Minibinder design against hydroxymyristoyl-ACP dehydratase

The site on this hydroxymyristoyl-ACP dehydratase, from a gammaproteobacterium, posed a mixed chemical problem. A strand offered backbone groups for hydrogen bonding, while the helix beside it offered a largely nonpolar surface, with charged side chains scattered around both. A binder had to cover the nonpolar area without stranding polar groups away from water. All structures and binding outcomes described here were computed, and none rests on a measurement.

Target sequence: MNNLPIELTAPIIVPRDHPSLADHFPSRPVAPGALVLDLMISAYLARFPQKKLVEIVVAKFLQPVAPAVVYTLTVSKGKNGSLVFKLLDANNHLLLTAAMRFEPR

Starting minibinder, 70 residues: DRLYRIFLRAIDLLFEYVEENGIPEEIEAKLNPESKKITFRIGGEEEETLEEFFEKYGKKKFREILREFQ

Backbone model:
């Protein structure tokens, strides 16, 4: 049985009235990918404030992310010192995955 | 400017394109860390560089992103 070292599990919610939504999708229930990534990065940095983001290597957007829905972020170790960020819905369906690299401040 | 900020801006432009042209089943954005090249793949289509993508989409935000890569 493999126990992957999960560095963080945290809730992610895109506020319904986030200013970025007015610029992109005022009539649609889809959050912009960059906004979702920013929220995930912010959640990580809130937990590990002595780190800084140096690179986002890849981001895959597999399903639309809706505002006002609570999703689960998991962050685990990946290859070459990268961390793997995953955004999951309540049924454990993967909506977004990204590989990012952080370094000490 | 930090490289991830440039990457996030490129993703913003990608989502503007997708919004105008229909949301595909998947979108992938990559940054090659050695060449510093950004590529996109929209649905099952071929991977495109940031330059190739912006030739198709629009020009005003393209100059800002290219300037930050300089």
């Amino acid at each position: 049985m493999n126990n992957l070292p999960i560095e963080l599990t945290a809730p992610i919610i895109v506020p319904r009235d986030h200013p970025s939504l007015a610029d992109h999708f005022p009539s649609r229930p889809v959050a912009p990918g960059a906004l979702v990534l920013d929220l995930m990065i912010s959640a990580y940095l809130a937990r590990f404030p002595q780190k800084k983001l140096v690179e986002i290597v890849v981001a895959k957007f597999l399903q639309p992310v809706a505002p006002a829905v609570v999703y689960t972020l998991t962050v685990s170790k990946g290859k070459n010192g990268s961390l793997v960020f995953k955004l999951l819905d309540a049924n454990n369906h993967l909506l977004l995955t990204a590989a990012m690299r952080f370094e000490p401040r | 400017d930090r490289l991830y900020r440039i990457f996030l801006r490129a993703i913003d432009l990608l989502f503007e394109y997708v919004e105008e042209n229909g949301i595909p089943e998947e979108i992938e954005a990559k940054l090659n860390p050695e060449s510093k090249k950004i590529t996109f793949r929209i649905g099952g289509e071929e991977e495109e560089t940031l330059e190739e993508f912006f030739e198709k989409y629009g020009k005003k935000k393209f100059r800002e992103i290219l300037r930050e890569f300089q």

In the starting model, the binder's first helix laid Y4, F7, L8, I11 and F15 across a surface that included target A34, I56 and F61. The binder's first strand ran alongside the target strand, with binder I27, A29 and L31 hydrogen bonding through the backbone to target F61, A59 and V57, respectively. Each round altered the best design so far, called the parent, and was compared with it.

Round 1. I11S, in the binder's first helix, was predicted to weaken binding greatly. In the parent, I11 rested against target G33, A34 and F61, whereas the serine variant could not be placed on the target with confidence. Glycine and alanine leave room that a branched hydrocarbon can fill, and a short, polar serine probably left that space poorly covered. The parent was retained.

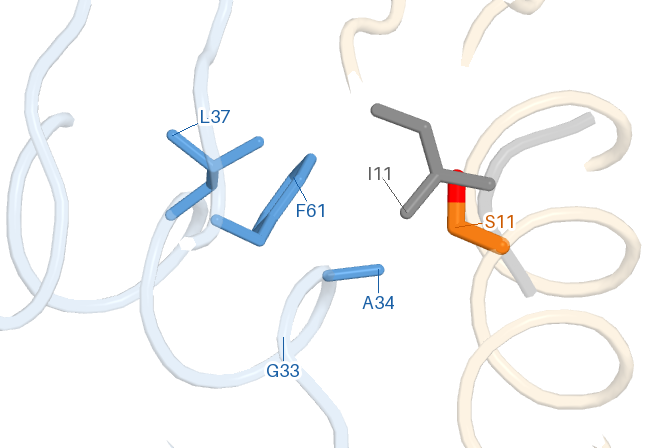
Binder change I11S beside target G33, A34, L37 and F61, with the old side chain in gray, the new one in orange and target residues in blue. Here and below, any dashes link polar atoms that lie close in one sampled model; only those that persist from model to model count as bonds in the text.

Round 2. With E26M, in the loop leading into the binder's strand, the design was predicted to bind better. Glutamate and methionine both only grazed target F61 and L62, although binder F15 gained a contact with target F25. The local contacts did little to explain the gain, but removing a negative charge from beside nonpolar residues may have helped. This variant became the parent.

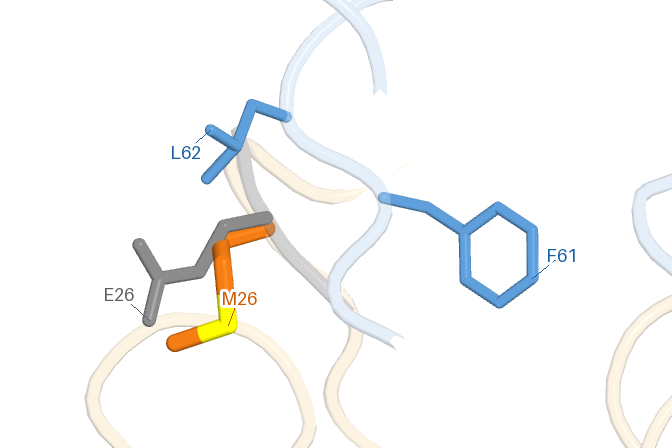
Binder change E26M with target F61 and L62.

Round 3. E25S, one position earlier in the same binder loop, was predicted to be neutral. The glutamate had brushed target F61 and L62, and the serine brushed only L62. A residue so peripheral apparently had little to contribute through either length or charge. The change was not carried forward.

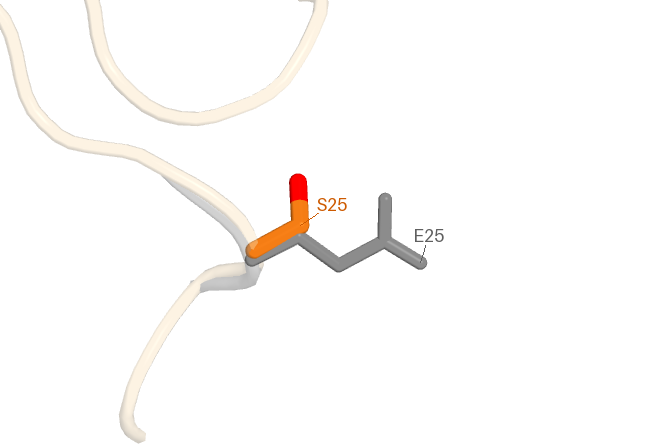
Binder change E25S, with no target residue close enough to be drawn.

Round 4. A29Y, in the middle of the binder's strand, was predicted to be strongly deleterious. The alanine had made a backbone hydrogen bond with target A59, and with tyrosine no reliable bound arrangement emerged. Tyrosine has the same backbone groups, so the likely difficulty was fitting its large ring where the two strands came together. Alanine stayed.

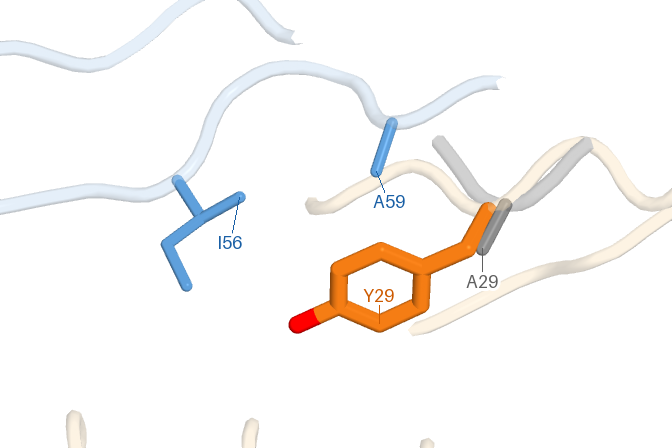
Binder change A29Y with target I56 and A59.

Round 5. The F15V variant, altered in the binder's first helix, underperformed in silico. The phenylalanine had covered target F25, P32, G33 and F61, while valine held no consistent contact. The binder also shifted: its Y4 gained a hydrogen bond to target D38 and a contact with I41, its L8 moved from target L37 and I56 toward D38, and its I11 lost target G33. Valine apparently removed the ring's contacts without supplying an interaction of its own, and the parent was kept.

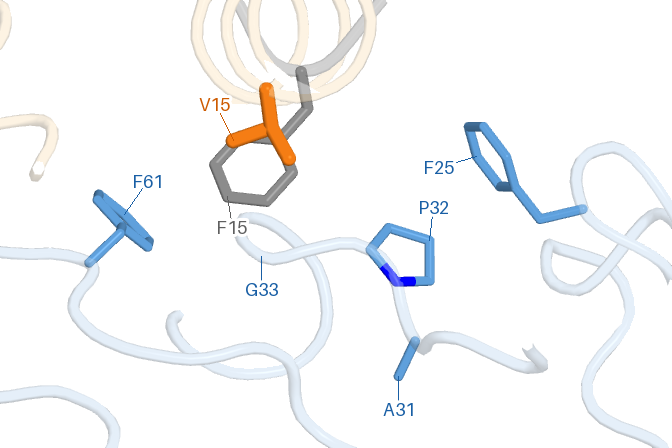
Binder change F15V with target F25, A31, P32, G33 and F61.

Round 6. Y4F and L8K, made together in the binder's first helix, were predicted to weaken binding. F4 kept the tyrosine's contacts with target L53 and I56 and added I41. K8 still met target A34 and formed a salt bridge with D38, but gave up the leucine's contacts with L37 and I56. Binder F15 also lost target F25, and binder L31 lost its backbone bond to target V57. The salt bridge may have been poor compensation for these losses, though neither change could be blamed individually. Both were dropped.

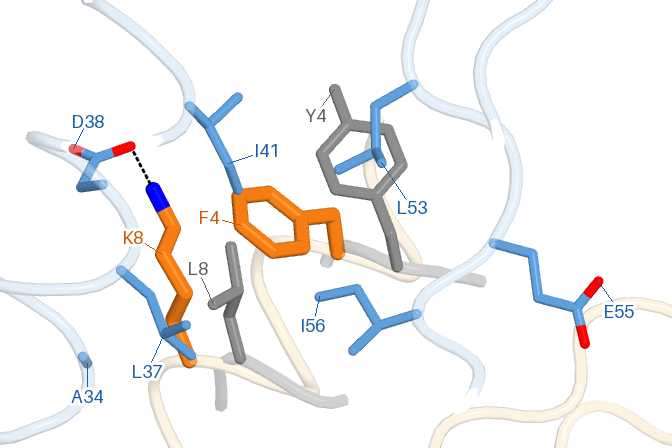
Binder changes Y4F and L8K with target A34, L37, D38, I41, L53, E55 and I56.

Round 7. A design combining I23V in a binder loop with A29V in the strand was predicted to bind worse. Position 23 traded glancing contacts with target R28 and V30 for one with P64. V29 preserved the backbone bond to target A59, and binder F7 gained a contact with that same residue. The contacts gave no clear cause. Crowding by the branched valine at 29 would fit round 4, but I23V could also have contributed. Neither change was kept.

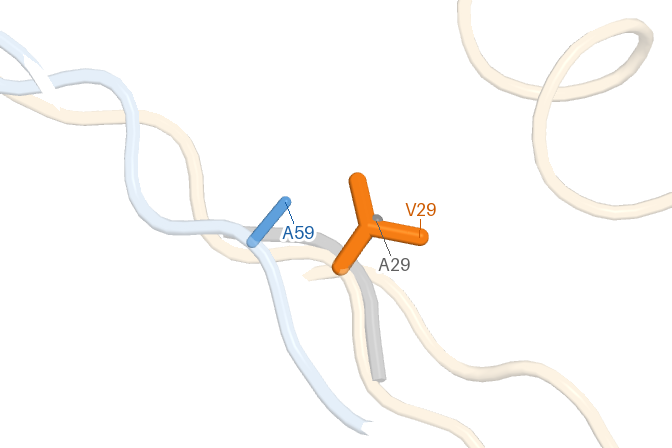
Binder change A29V with target A59.

Round 8. E19A, toward the end of the binder's first helix, was predicted to leave binding about the same. The glutamate had touched target H24 and F25 and hydrogen bonded to the F25 backbone. Alanine kept only a contact with F25, while binder I23 settled against target V30. The lost bond may have been worth little at the edge of the interface, where water competes for polar groups. The parent remained in place.

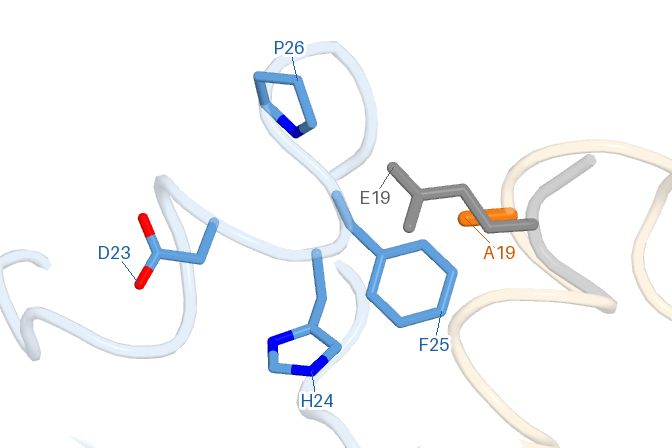
Binder change E19A with target D23, H24, F25 and P26.

Round 9. F15E in the binder's first helix, paired with E34R in the loop after its strand, outperformed the parent in silico. In place of the ring's contacts with target F25, P32, G33 and F61, E15 made a hydrogen bond to the backbone of target G33. That glycine lies at the start of a helix, where free backbone NH groups suit a carboxylate. Binder position 34 had no lasting target contact as either glutamate or arginine.

Binder Y4, L8 and I11 gained and lost the same contacts as in round 5, so that rearrangement alone was unlikely to explain the improvement. The new hydrogen bond was a plausible contributor, as was the charge reversal at 34, but the two were not tested separately. Both changes entered the parent.

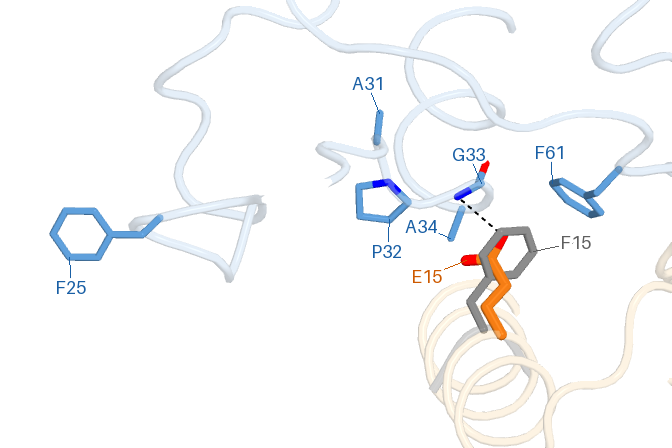
Binder change F15E with target F25, A31, P32, G33, A34 and F61.

Round 10. E28Q and L31R, both in the binder's strand, were together predicted to be highly deleterious. In the parent, E28 lay against target K60, and L31 both touched target I56 and bonded to its backbone. The variant gave no trustworthy model of the complex. It removed a negative charge beside a lysine and introduced a positive one beside an isoleucine, and either could have disturbed the strand pairing. The pair was discarded.

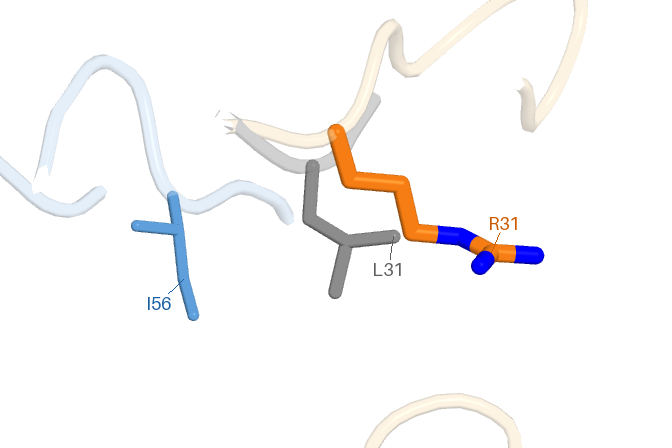
Binder change L31R with target I56, the variant being superimposed on the earlier design's pose.

Round 11. A29Q, in the binder's strand, was predicted to make binding much worse. The parent's alanine still bonded to the backbone of target A59, but the glutamine variant had no dependable docked position. A flexible polar side chain thus fared as poorly as the aromatic one in round 4, which suggested that space here was tight. Alanine was again retained.

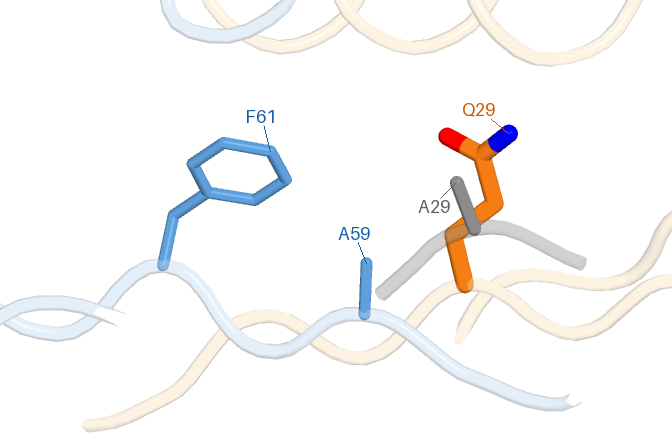
Binder change A29Q with target A59 and F61.

Round 12. The variant carrying L8A and E15R, both in the binder's first helix, underperformed by a wide margin in silico. L8 had rested on target A34 and D38, and E15 had bonded to the backbone of target G33; with both replaced, the binder's position became uncertain. Alanine offers much less surface than leucine, and arginine cannot accept a hydrogen bond as a carboxylate does, so the helix may have lost two holds at once. Neither change went forward.

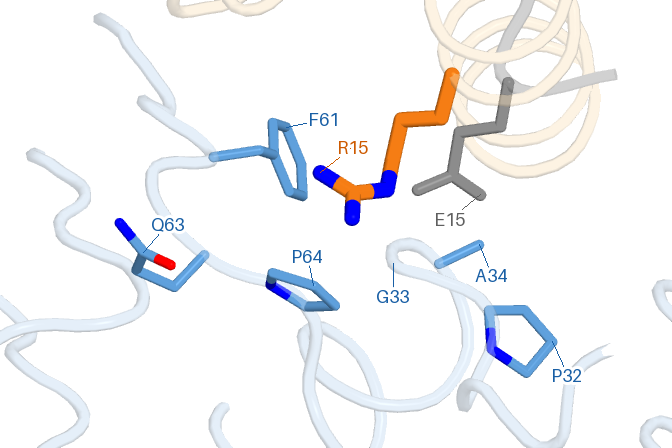
Binder change E15R with target P32, G33, A34, F61, Q63 and P64.

Round 13. For M26I, in the loop before the binder's strand, the predicted effect was neutral. Methionine and isoleucine each leaned on target L62. This peripheral contact seemed indifferent to whether the side chain was straight or branched, and methionine stayed in the parent.

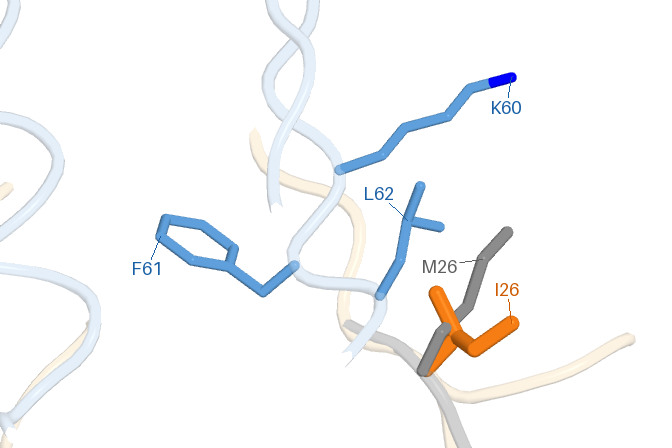
Binder change M26I with target K60, F61 and L62.

Round 14. E28N, in the binder's strand, was predicted to weaken binding. Glutamate had lain along target K60, whereas asparagine only skimmed target V58, A59 and K60. The shorter, uncharged side chain probably lost both reach and electrostatic attraction to the lysine. This made it plausible that E28Q had contributed in round 10, without establishing it. Glutamate was kept.

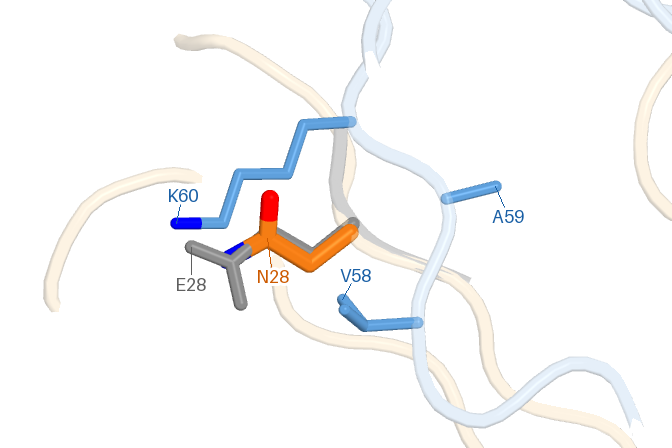
Binder change E28N with target V58, A59 and K60.

Round 15. P33L, in the loop just after the binder's strand, was predicted to be beneficial. Proline had touched target V54 and E55. Leucine contacted target L53 and V54 and added a backbone hydrogen bond with V54, while binder N32 took up contact with target E55. Proline has no backbone NH and restricts the chain's shape, so replacing it probably let the strand pairing extend while placing a nonpolar side chain against nonpolar partners. The variant became the parent.

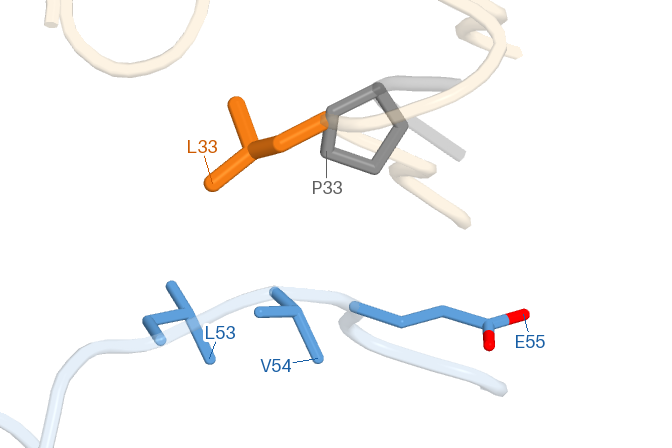
Binder change P33L with target L53, V54 and E55.

Round 16. With E15R in the first helix and R34H in the loop after the strand, the binder was predicted to bind worse. R15 touched target G33 but lacked the glutamate's hydrogen bond. R34, which in this parent formed a salt bridge with target E103, gave way to a histidine resting on target V54. Binder E28 gained a contact with target V58. Two polar interactions had disappeared together, and either loss might account for the decline. Both changes were dropped.

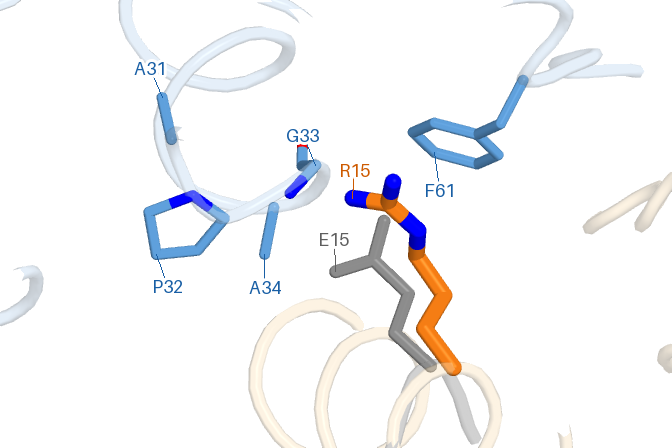
Binder change E15R with target A31, P32, G33, A34 and F61.

Round 17. M26T, in the loop before the binder's strand, made no appreciable difference to predicted binding. Methionine now lay against target K60, while threonine contacted target L62. With isoleucine and threonine each matching methionine, the gain in round 2 more likely came from removing glutamate than from a particular methionine fit. The parent was unchanged.

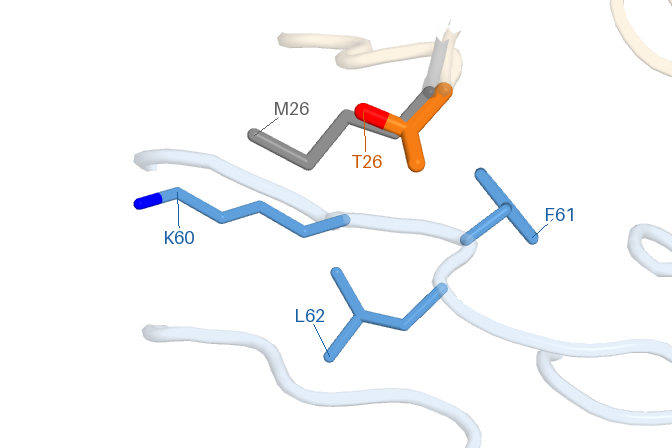
Binder change M26T with target K60, F61 and L62.

Round 18. I65L, in the binder's third helix, was predicted to be neutral. Neither side chain maintained contact with the target, as suited a conservative swap away from the interface. A salt bridge appeared elsewhere, between binder E19 and target R28, but brought no evident advantage. The change was not adopted.

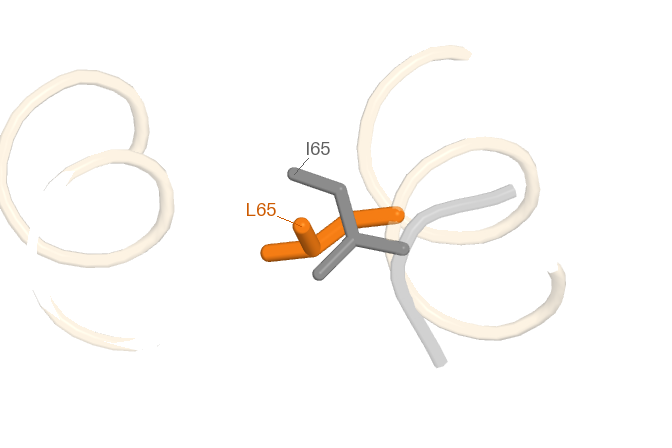
Binder change I65L, with no target residue near enough to be shown.

The best design overall came from round 15 and carried F15E, E26M, P33L and E34R. It was predicted to bind far better than the starting design, and its interface was modelled with confidence.

Final sequence: DRLYRIFLRAIDLLEEYVEENGIPEMIEAKLNLRSKKITFRIGGEEEETLEEFFEKYGKKKFREILREFQ

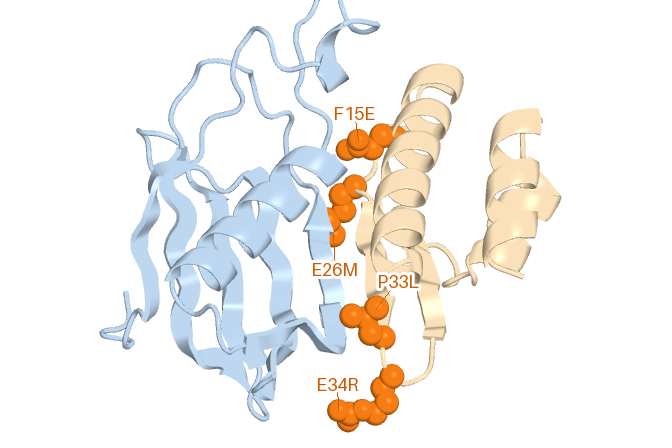
The whole final complex, with the target in pale blue, the binder in pale orange and the side chains that differ from the start as orange spheres.

The predictions favored a binder that paired extensively with the target strand, with binder I27, A29, L31 and L33 making backbone bonds to target F61, A59, I56 and V54, respectively. Position 29 did best as alanine, and every design with a larger residue there fared worse. Position 33 favored leucine over proline, and position 28 favored a long acidic side chain beside target K60. Position 26 accepted several uncharged residues, while the changes tried at 19, 25 and 65 mattered little.

On the binder's helix, the predictions favored a sizeable nonpolar residue at 11 against target A34 and F61, supported by Y4 at target D38, I41 and L53, F7 at target I56 and L8 at target A34 and D38. Glutamate at 15, bonded to the target G33 backbone, and arginine at 34, near target E103, were favored as a pair. The choices to avoid were bulk at 29, a small polar residue at 11, asparagine at 28 and valine at 15. Lysine or alanine at 8 and arginine at 15 or 31 were also suspect, although each was seen only alongside another change.